The starting design is an antibody Fv, with heavy (HC) and light (LC) chains, that sits against the helices and N-terminus of a DUF3848 domain-containing protein from Oscillospiraceae. All structures and binding effects described here are computed, not measured.

Target: MLVKAEVVKKADELNRIAAKLLPLPEGLTQAEQLLYKSLCIVYREFRAGQIDKKQALDEKKELYRAYINGAYALDLWQTYGEYAKVFQKCQYEIHHDGCEVCKRLNDILCGMGRGKANETH

Starting design: VH: QITLKESGPTLVKPTQTLTLTCTFSGFSLNTFGTAESWIRQPPGKALEWLASISSDDEKDYNPSLKSRLTVTKDTSKNQVVLTMTNMDPVDTATYYCARVESYTIAYWGQGTLVTVSS VL: DIQMTQSPSSLSTSVGDRVTITCRASQDVFFFLAWYQQKPGKAPKLLIYDEDNLRSGVASRFSGSGSGTDFTFTISSLQPEDVATYFCQQSKLPPWTFGQGTKLEIK

Modelled complex:
Amino acid sequence: MLVKAEVVKKADELNRIAAKLLPLPEGLTQAEQLLYKSLCIVYREFRAGQIDKKQALDEKKELYRAYINGAYALDLWQTYGEYAKVFQKCQYEIHHDGCEVCKRLNDILCGMGRGKANETH
Amino acid sequence: QITLKESGPTLVKPTQTLTLTCTFSGFSLNTFGTAESWIRQPPGKALEWLASISSDDEKDYNPSLKSRLTVTKDTSKNQVVLTMTNMDPVDTATYYCARVESYTIAYWGQGTLVTVSS
Amino acid sequence: DIQMTQSPSSLSTSVGDRVTITCRASQDVFFFLAWYQQKPGKAPKLLIYDEDNLRSGVASRFSGSGSGTDFTFTISSLQPEDVATYFCQQSKLPPWTFGQGTKLEIK
């Protein structure tokens, strides 16, 4: 909870910047960079009308949960580490439809949330 | 099975220092992503968070009471200790220890009523 | 500090009725909201976490909704054992704060 307060404050900071679709801030950890880029994707989809407000909030909720859990759970740490390595490569490339780096990032992100993202009854 | 049990005095005189101990069983205080908290409830009033200590030994205190509170952890005894100085009759309350998992209070102790009077 | 305001402060209704309790945060707490049930002389019991997630072992008649500053707790069909005081709590920023409570009684 206490470390979570600082993590939540950082997530809110990144969310405010991502809402403006600004360039990636300097000095972020790999996990923070992952959260920021993922939030920007949600905001782009929302502004383009590809998702509605409820969908955007639900996606943001899951990104916050993945980020917070990754900060505190050893079983998530390797998944974040793998994503962060792929994400770091991604920041040096022009992103577009069919980008293999972006496709890889989405695959890893779905794996990070597999206890929830794969839950259908 | 996780259990939490508060122990300590039930009657304290004004100006004295209260020391409460929470004993945990069925779980380690060092589990990543967890914290232990102290919360009190004065009779007929809302719950009030007092202090927390995380698995990595970071401590947080309610700013309104910070000068009076100390929280410590003894991992060898699986105990968390709250010390509150300069007790006053307004501090009469049921004191709960709690276990936080992630960022939510998942388990509460039964509570111990501490009465502060002459 | 984030203030949590519940409404109503008390409520008396019949078995089988739908119960709705609201909670307003003084600033945006996103989904960081929990609901607790507290019976007289007992510790609070967590019912709902993360705004709308039902805790394992809690009856399905309980639900939560909302986001940001306005939150709703619902009992779909009131049962005799649901007589208690219900509290919301924000878990976003310290100091972590609780609503004043809503005392629920049966007519």

Numbering is sequential along each chain, and residues without an HC or LC label belong to the target. LC F30, LC F31 and LC F32 lie around Y64, acidic side chains in CDR-L2 pair with K61 and R65, and CDR-L3 reaches L2, A5, V8, K9 and D12. The heavy chain touches M1, L2 and Y72. Each candidate is compared with the reference, the best design so far.

## Candidate 1

Problem: What does LC L93A, a swap in CDR-L3, do?

Solution: It is predicted to be harmless, and the reference stays. The leucine rests against K9, whereas alanine makes no lasting contact and the pose shifts. The K9 contact therefore seems dispensable.

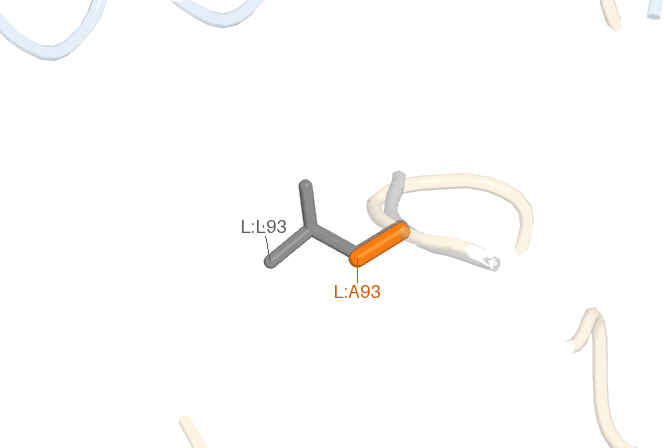
LC L93A, with the old binder laid onto the new pose, the old side chain gray and the new orange; target residues, blue in close-ups, are too distant to appear here. These views use one predicted model apiece and draw its polar contacts as dashes; the description keeps to bonds found in a majority of the models.

## Candidate 2

Problem: How does LC F30L/N53H, spanning CDR-L1 and CDR-L2, fare?

Solution: It ranks far lower. In the reference, LC F30 lies against K60, K61 and Y64, and LC N53 hydrogen-bonds to K61. The candidate has no reliable pose, and either swap could be responsible.

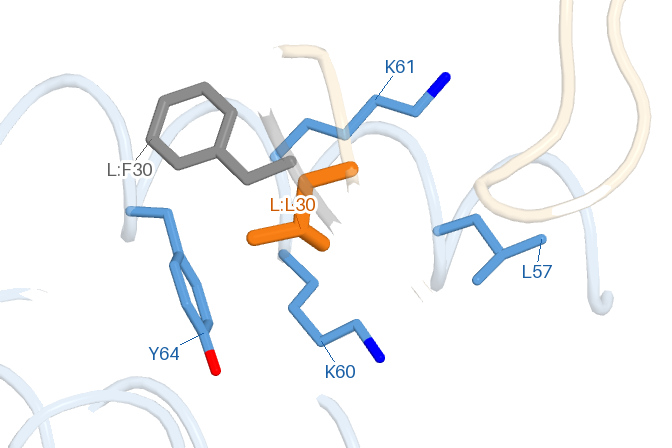
LC F30L beside target L57, K60, K61 and Y64.

## Candidate 3

Problem: What happens with LC F31N in CDR-L1?

Solution: This swap is expected to reduce affinity sharply. The phenylalanine covers K61, Y64 and R65, and with asparagine the binder cannot be placed with confidence. A small polar amide probably cannot replace a ring lying against tyrosine and the long carbon stems of lysine and arginine.

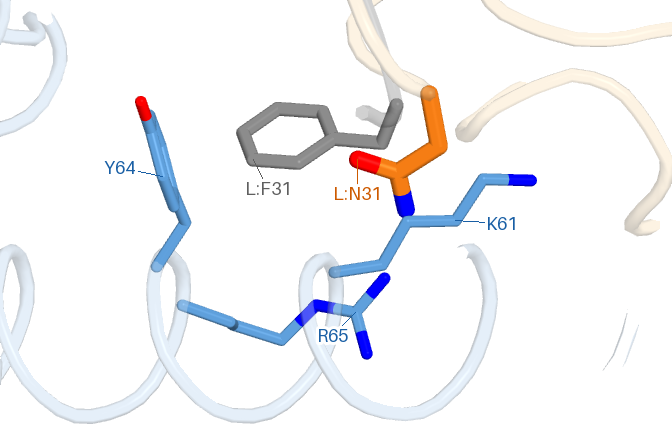
LC F31N beside target K61, Y64 and R65.

## Candidate 4

Problem: Where does LC F30L/F32S, a pair in CDR-L1, rank?

Solution: It ranks far below the reference. LC F30 and LC F32 both touch Y64, and the latter also reaches V8 and I68. Without these rings, no dependable pose emerges. Lost nonpolar surface is a likely cause, though the two effects cannot be separated.

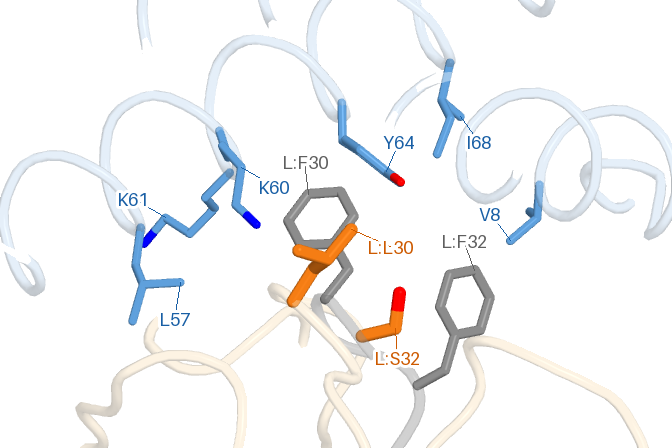
LC F30L/F32S among target V8, L57, K60, K61, Y64 and I68.

## Candidate 5

Problem: What comes of LC E51A in CDR-L2?

Solution: Predicted affinity hardly changes, so the swap is not kept. The salt bridge to K61 disappears, and a shifted pose brings LC D52 near the target's similarly charged D58. This bridge appears optional, perhaps because K61 has other partners in the loop.

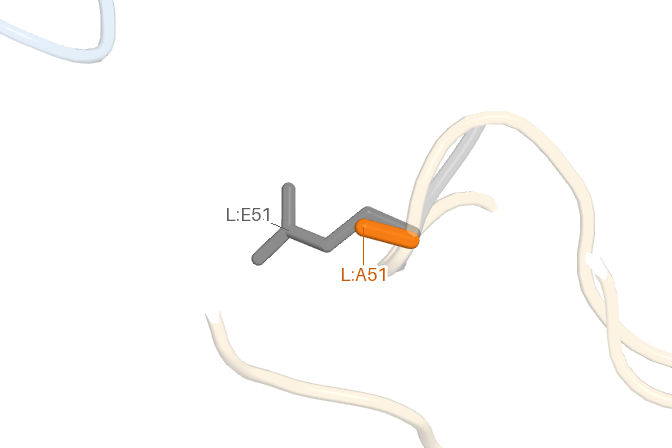
LC E51A, with the old binder laid onto the new pose and no target residue near enough to draw.

## Candidate 6

Problem: What is the effect of HC F32I with LC F30Y, in each chain's first CDR?

Solution: The pair is predicted to be very harmful. HC F32 normally leans on Y72, and LC F30 on K60, K61 and Y64, but this candidate yields no trustworthy pose. The cause could be the missing ring, the added hydroxyl or both.

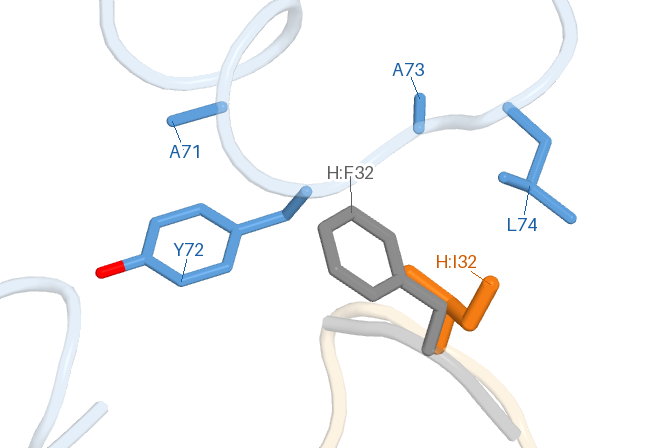
HC F32I, laid onto the earlier pose, near target A71, Y72, A73 and L74.

## Candidate 7

Problem: How does HC D56P/Y103H, in CDR-H2 and CDR-H3, compare?

Solution: It ranks about level, and the reference holds. Neither aspartate nor proline at HC 56 has a steady partner. HC Y103 only grazes M1, R65 and I68, and histidine keeps no stable contact in the shifted pose, so there seems little to lose.

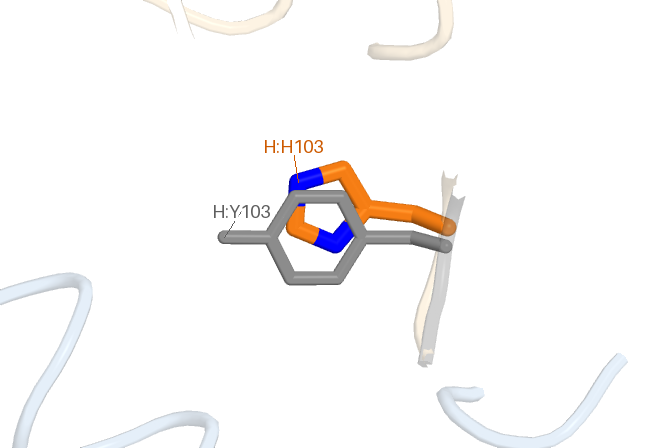
HC Y103H, with the old binder laid onto the new pose and no target residue within drawing range.

## Candidate 8

Problem: What does HC G33L/E58D do in CDR-H1 and CDR-H2?

Solution: It is predicted to be neutral and is set aside. Leucine settles against Y72, which glycine only brushes, and HC D58 gains a salt bridge with K4. However, the pose shifts and LC E51 loses its bridge to K61, so gains and losses may cancel.

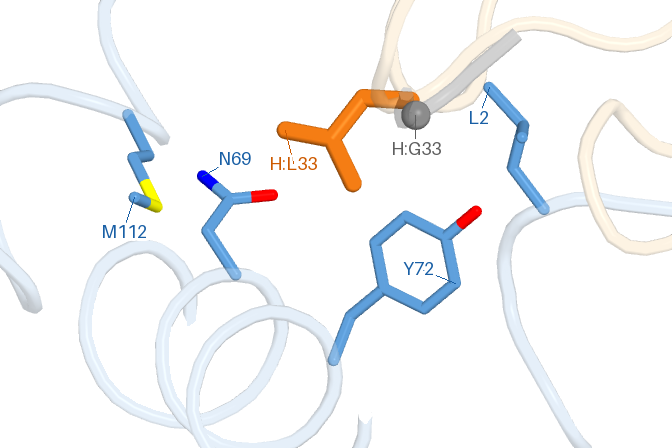
HC G33L, with the old binder laid onto the new pose, near target L2, N69, Y72 and M112.

## Candidate 9

Problem: What follows from HC D56N in CDR-H2?

Solution: The candidate is predicted to bind more tightly and becomes the reference. The aspartate has no steady contact, while asparagine lightly touches D75. A neutral amide may suit that acidic neighbour, although proline also removes the charge and brings no gain alongside HC Y103H. The pose shifts too, placing LC D52 near the target's acidic D58, so the contacts explain the result only partly.

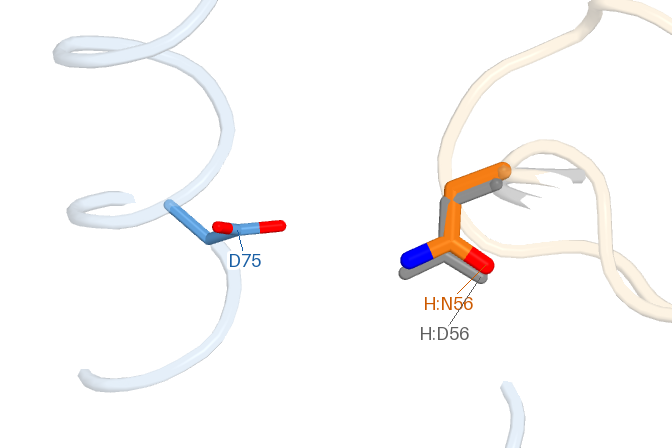
HC D56N near target D75, with the old binder laid onto the new pose.

## Candidate 10

Problem: How does HC G33L/Y103F, in CDR-H1 and CDR-H3, perform?

Solution: Affinity is expected to stay about the same, and neither swap is kept. In the new reference, both positions form backbone hydrogen bonds with M1. Leucine keeps that bond and trades another, to Y72, for packing against M1 and Y72. Phenylalanine loses its M1 bond but packs there and on Y72, while retaining V3 and I68. HC T34, HC A35 and HC S52 also gain N-terminal contacts, so more contact need not mean a higher rank.

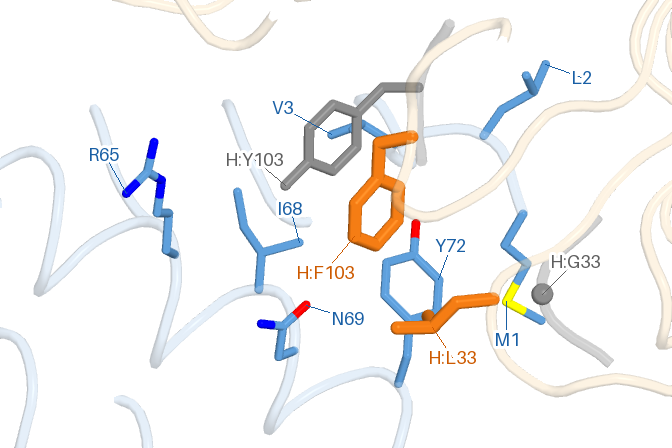
HC G33L/Y103F among target M1, L2, V3, R65, I68, N69 and Y72.

## Candidate 11

Problem: What about HC G33L/D60Y, in CDR-H1 and CDR-H2?

Solution: The pair is expected to enhance affinity, and both swaps carry forward. Leucine again lies against M1 and Y72, while tyrosine presses on L2, which the aspartate scarcely reaches. Better cover for the nonpolar N-terminus is a plausible reason. The earlier neutral pairs containing HC G33L point toward the tyrosine, but no candidate isolates it.

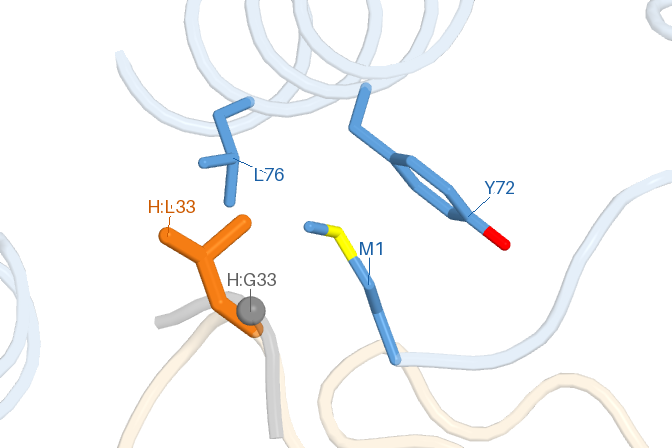
HC G33L beside target M1, Y72 and L76.

## Candidate 12

Problem: Where does HC S54D with LC D50E, in each chain's second CDR, rank?

Solution: It ranks higher and becomes the reference. HC D54 rests against Y72, where serine has no lasting contact, and the longer LC E50 preserves the salt bridge with R65. HC N56 now meets L76, and LC P94 meets A5. The fit may be closer overall, but neither swap can take sole credit.

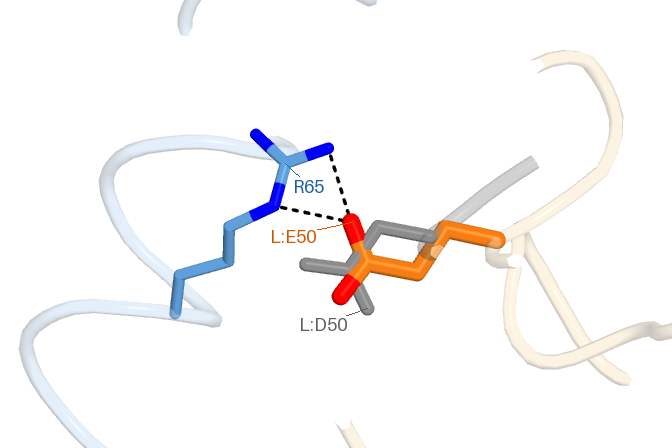
LC D50E beside target R65.

## Candidate 13

Problem: What does HC N30Y/D54E bring to CDR-H1 and CDR-H2?

Solution: The candidate is predicted to bind more weakly and is dropped. Tyrosine gains a contact with R114. Glutamate exchanges packing on Y72 for a hydrogen bond to it, and also touches L2 and bonds to its backbone. Meanwhile, HC N56 leaves L76 and LC P94 leaves A5, losses that may outweigh the additions.

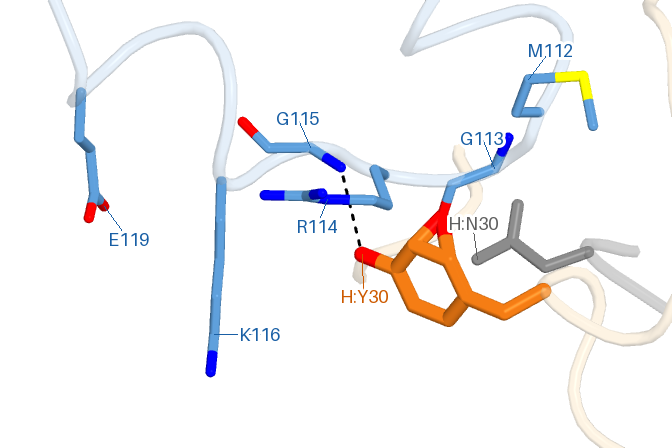
HC N30Y near target M112, G113, R114, G115, K116 and E119.

## Candidate 14

Problem: What results from HC V100I with LC W96Y, in each chain's third CDR?

Solution: The swaps are predicted to be harmless, leaving the reference unchanged. Both positions keep their hold on L2. Isoleucine adds M1, tyrosine hydrogen-bonds to the V3 backbone, and HC N56 bonds to T79. Similar side chains seem tolerated here, with no evident benefit from the extra contacts.

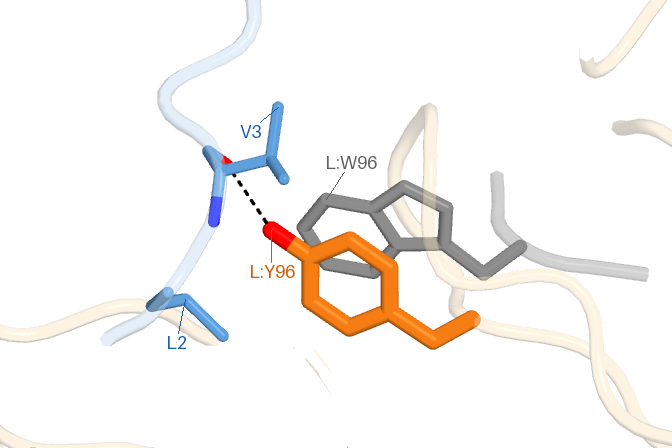
LC W96Y beside target L2 and V3.

## Candidate 15

Problem: How does HC S52R in CDR-H2 fare with LC F31W in CDR-L1?

Solution: Together they are expected to reduce affinity greatly, and the reference stands. HC S52 just skims L2, and LC F31 fits against K61, Y64 and R65. With both enlarged, the binder has no reliable placement. Crowding at either site is possible.

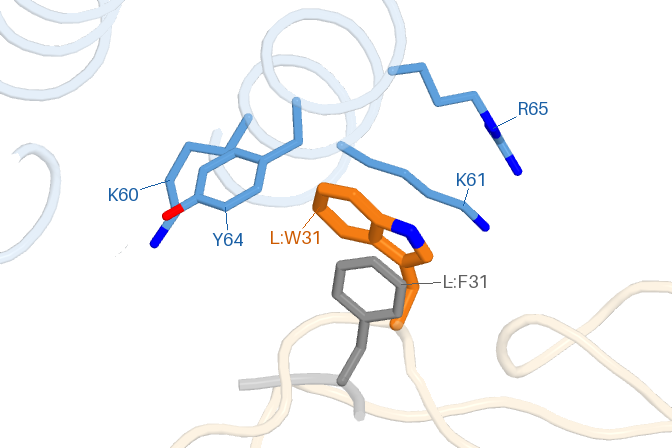
LC F31W beside target K60, K61, Y64 and R65.

## The final design

Candidate 12 is the overall best, carrying HC G33L/S54D/D56N/D60Y and LC D50E. It ranks far higher than the start, and its interface is predicted with moderate confidence.

Final design: VH: QITLKESGPTLVKPTQTLTLTCTFSGFSLNTFLTAESWIRQPPGKALEWLASIDSNDEKYYNPSLKSRLTVTKDTSKNQVVLTMTNMDPVDTATYYCARVESYTIAYWGQGTLVTVSS VL: DIQMTQSPSSLSTSVGDRVTITCRASQDVFFFLAWYQQKPGKAPKLLIYEEDNLRSGVASRFSGSGSGTDFTFTISSLQPEDVATYFCQQSKLPPWTFGQGTKLEIK

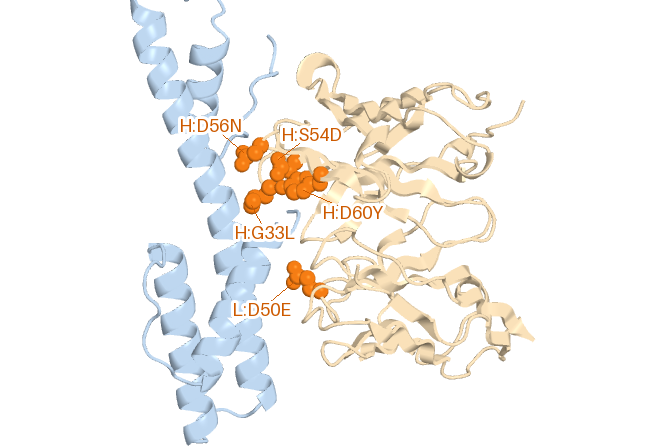
The final complex, with the target pale blue, the binder pale orange and side chains that differ from the start as orange spheres.

## What this target wants

The predictions favor phenylalanines at LC 30, LC 31 and LC 32, surrounding Y64. Every candidate that alters this cluster ranks far lower, although only LC F31N is tested alone. Nearby, acidic LC E50, LC E51 and LC D52 complement R65 and K61, and LC K92 pairs with D12. Alanine is tolerated at LC 51 or LC 93.

At the N-terminus, the predictions favor nonpolar and aromatic cover: HC L33 and HC Y103 on M1, and HC Y60, HC V100 and LC W96 on L2. Around Y72 and L76, they favor a neutral asparagine at HC 56 and, on the evidence of paired swaps, a ring at HC 32 and a short aspartate at HC 54.

They argue against shrinking or enlarging the CDR-L1 rings and, less certainly, against arginine at HC 52 or the HC N30Y/D54E pair, whose new contacts displace existing ones.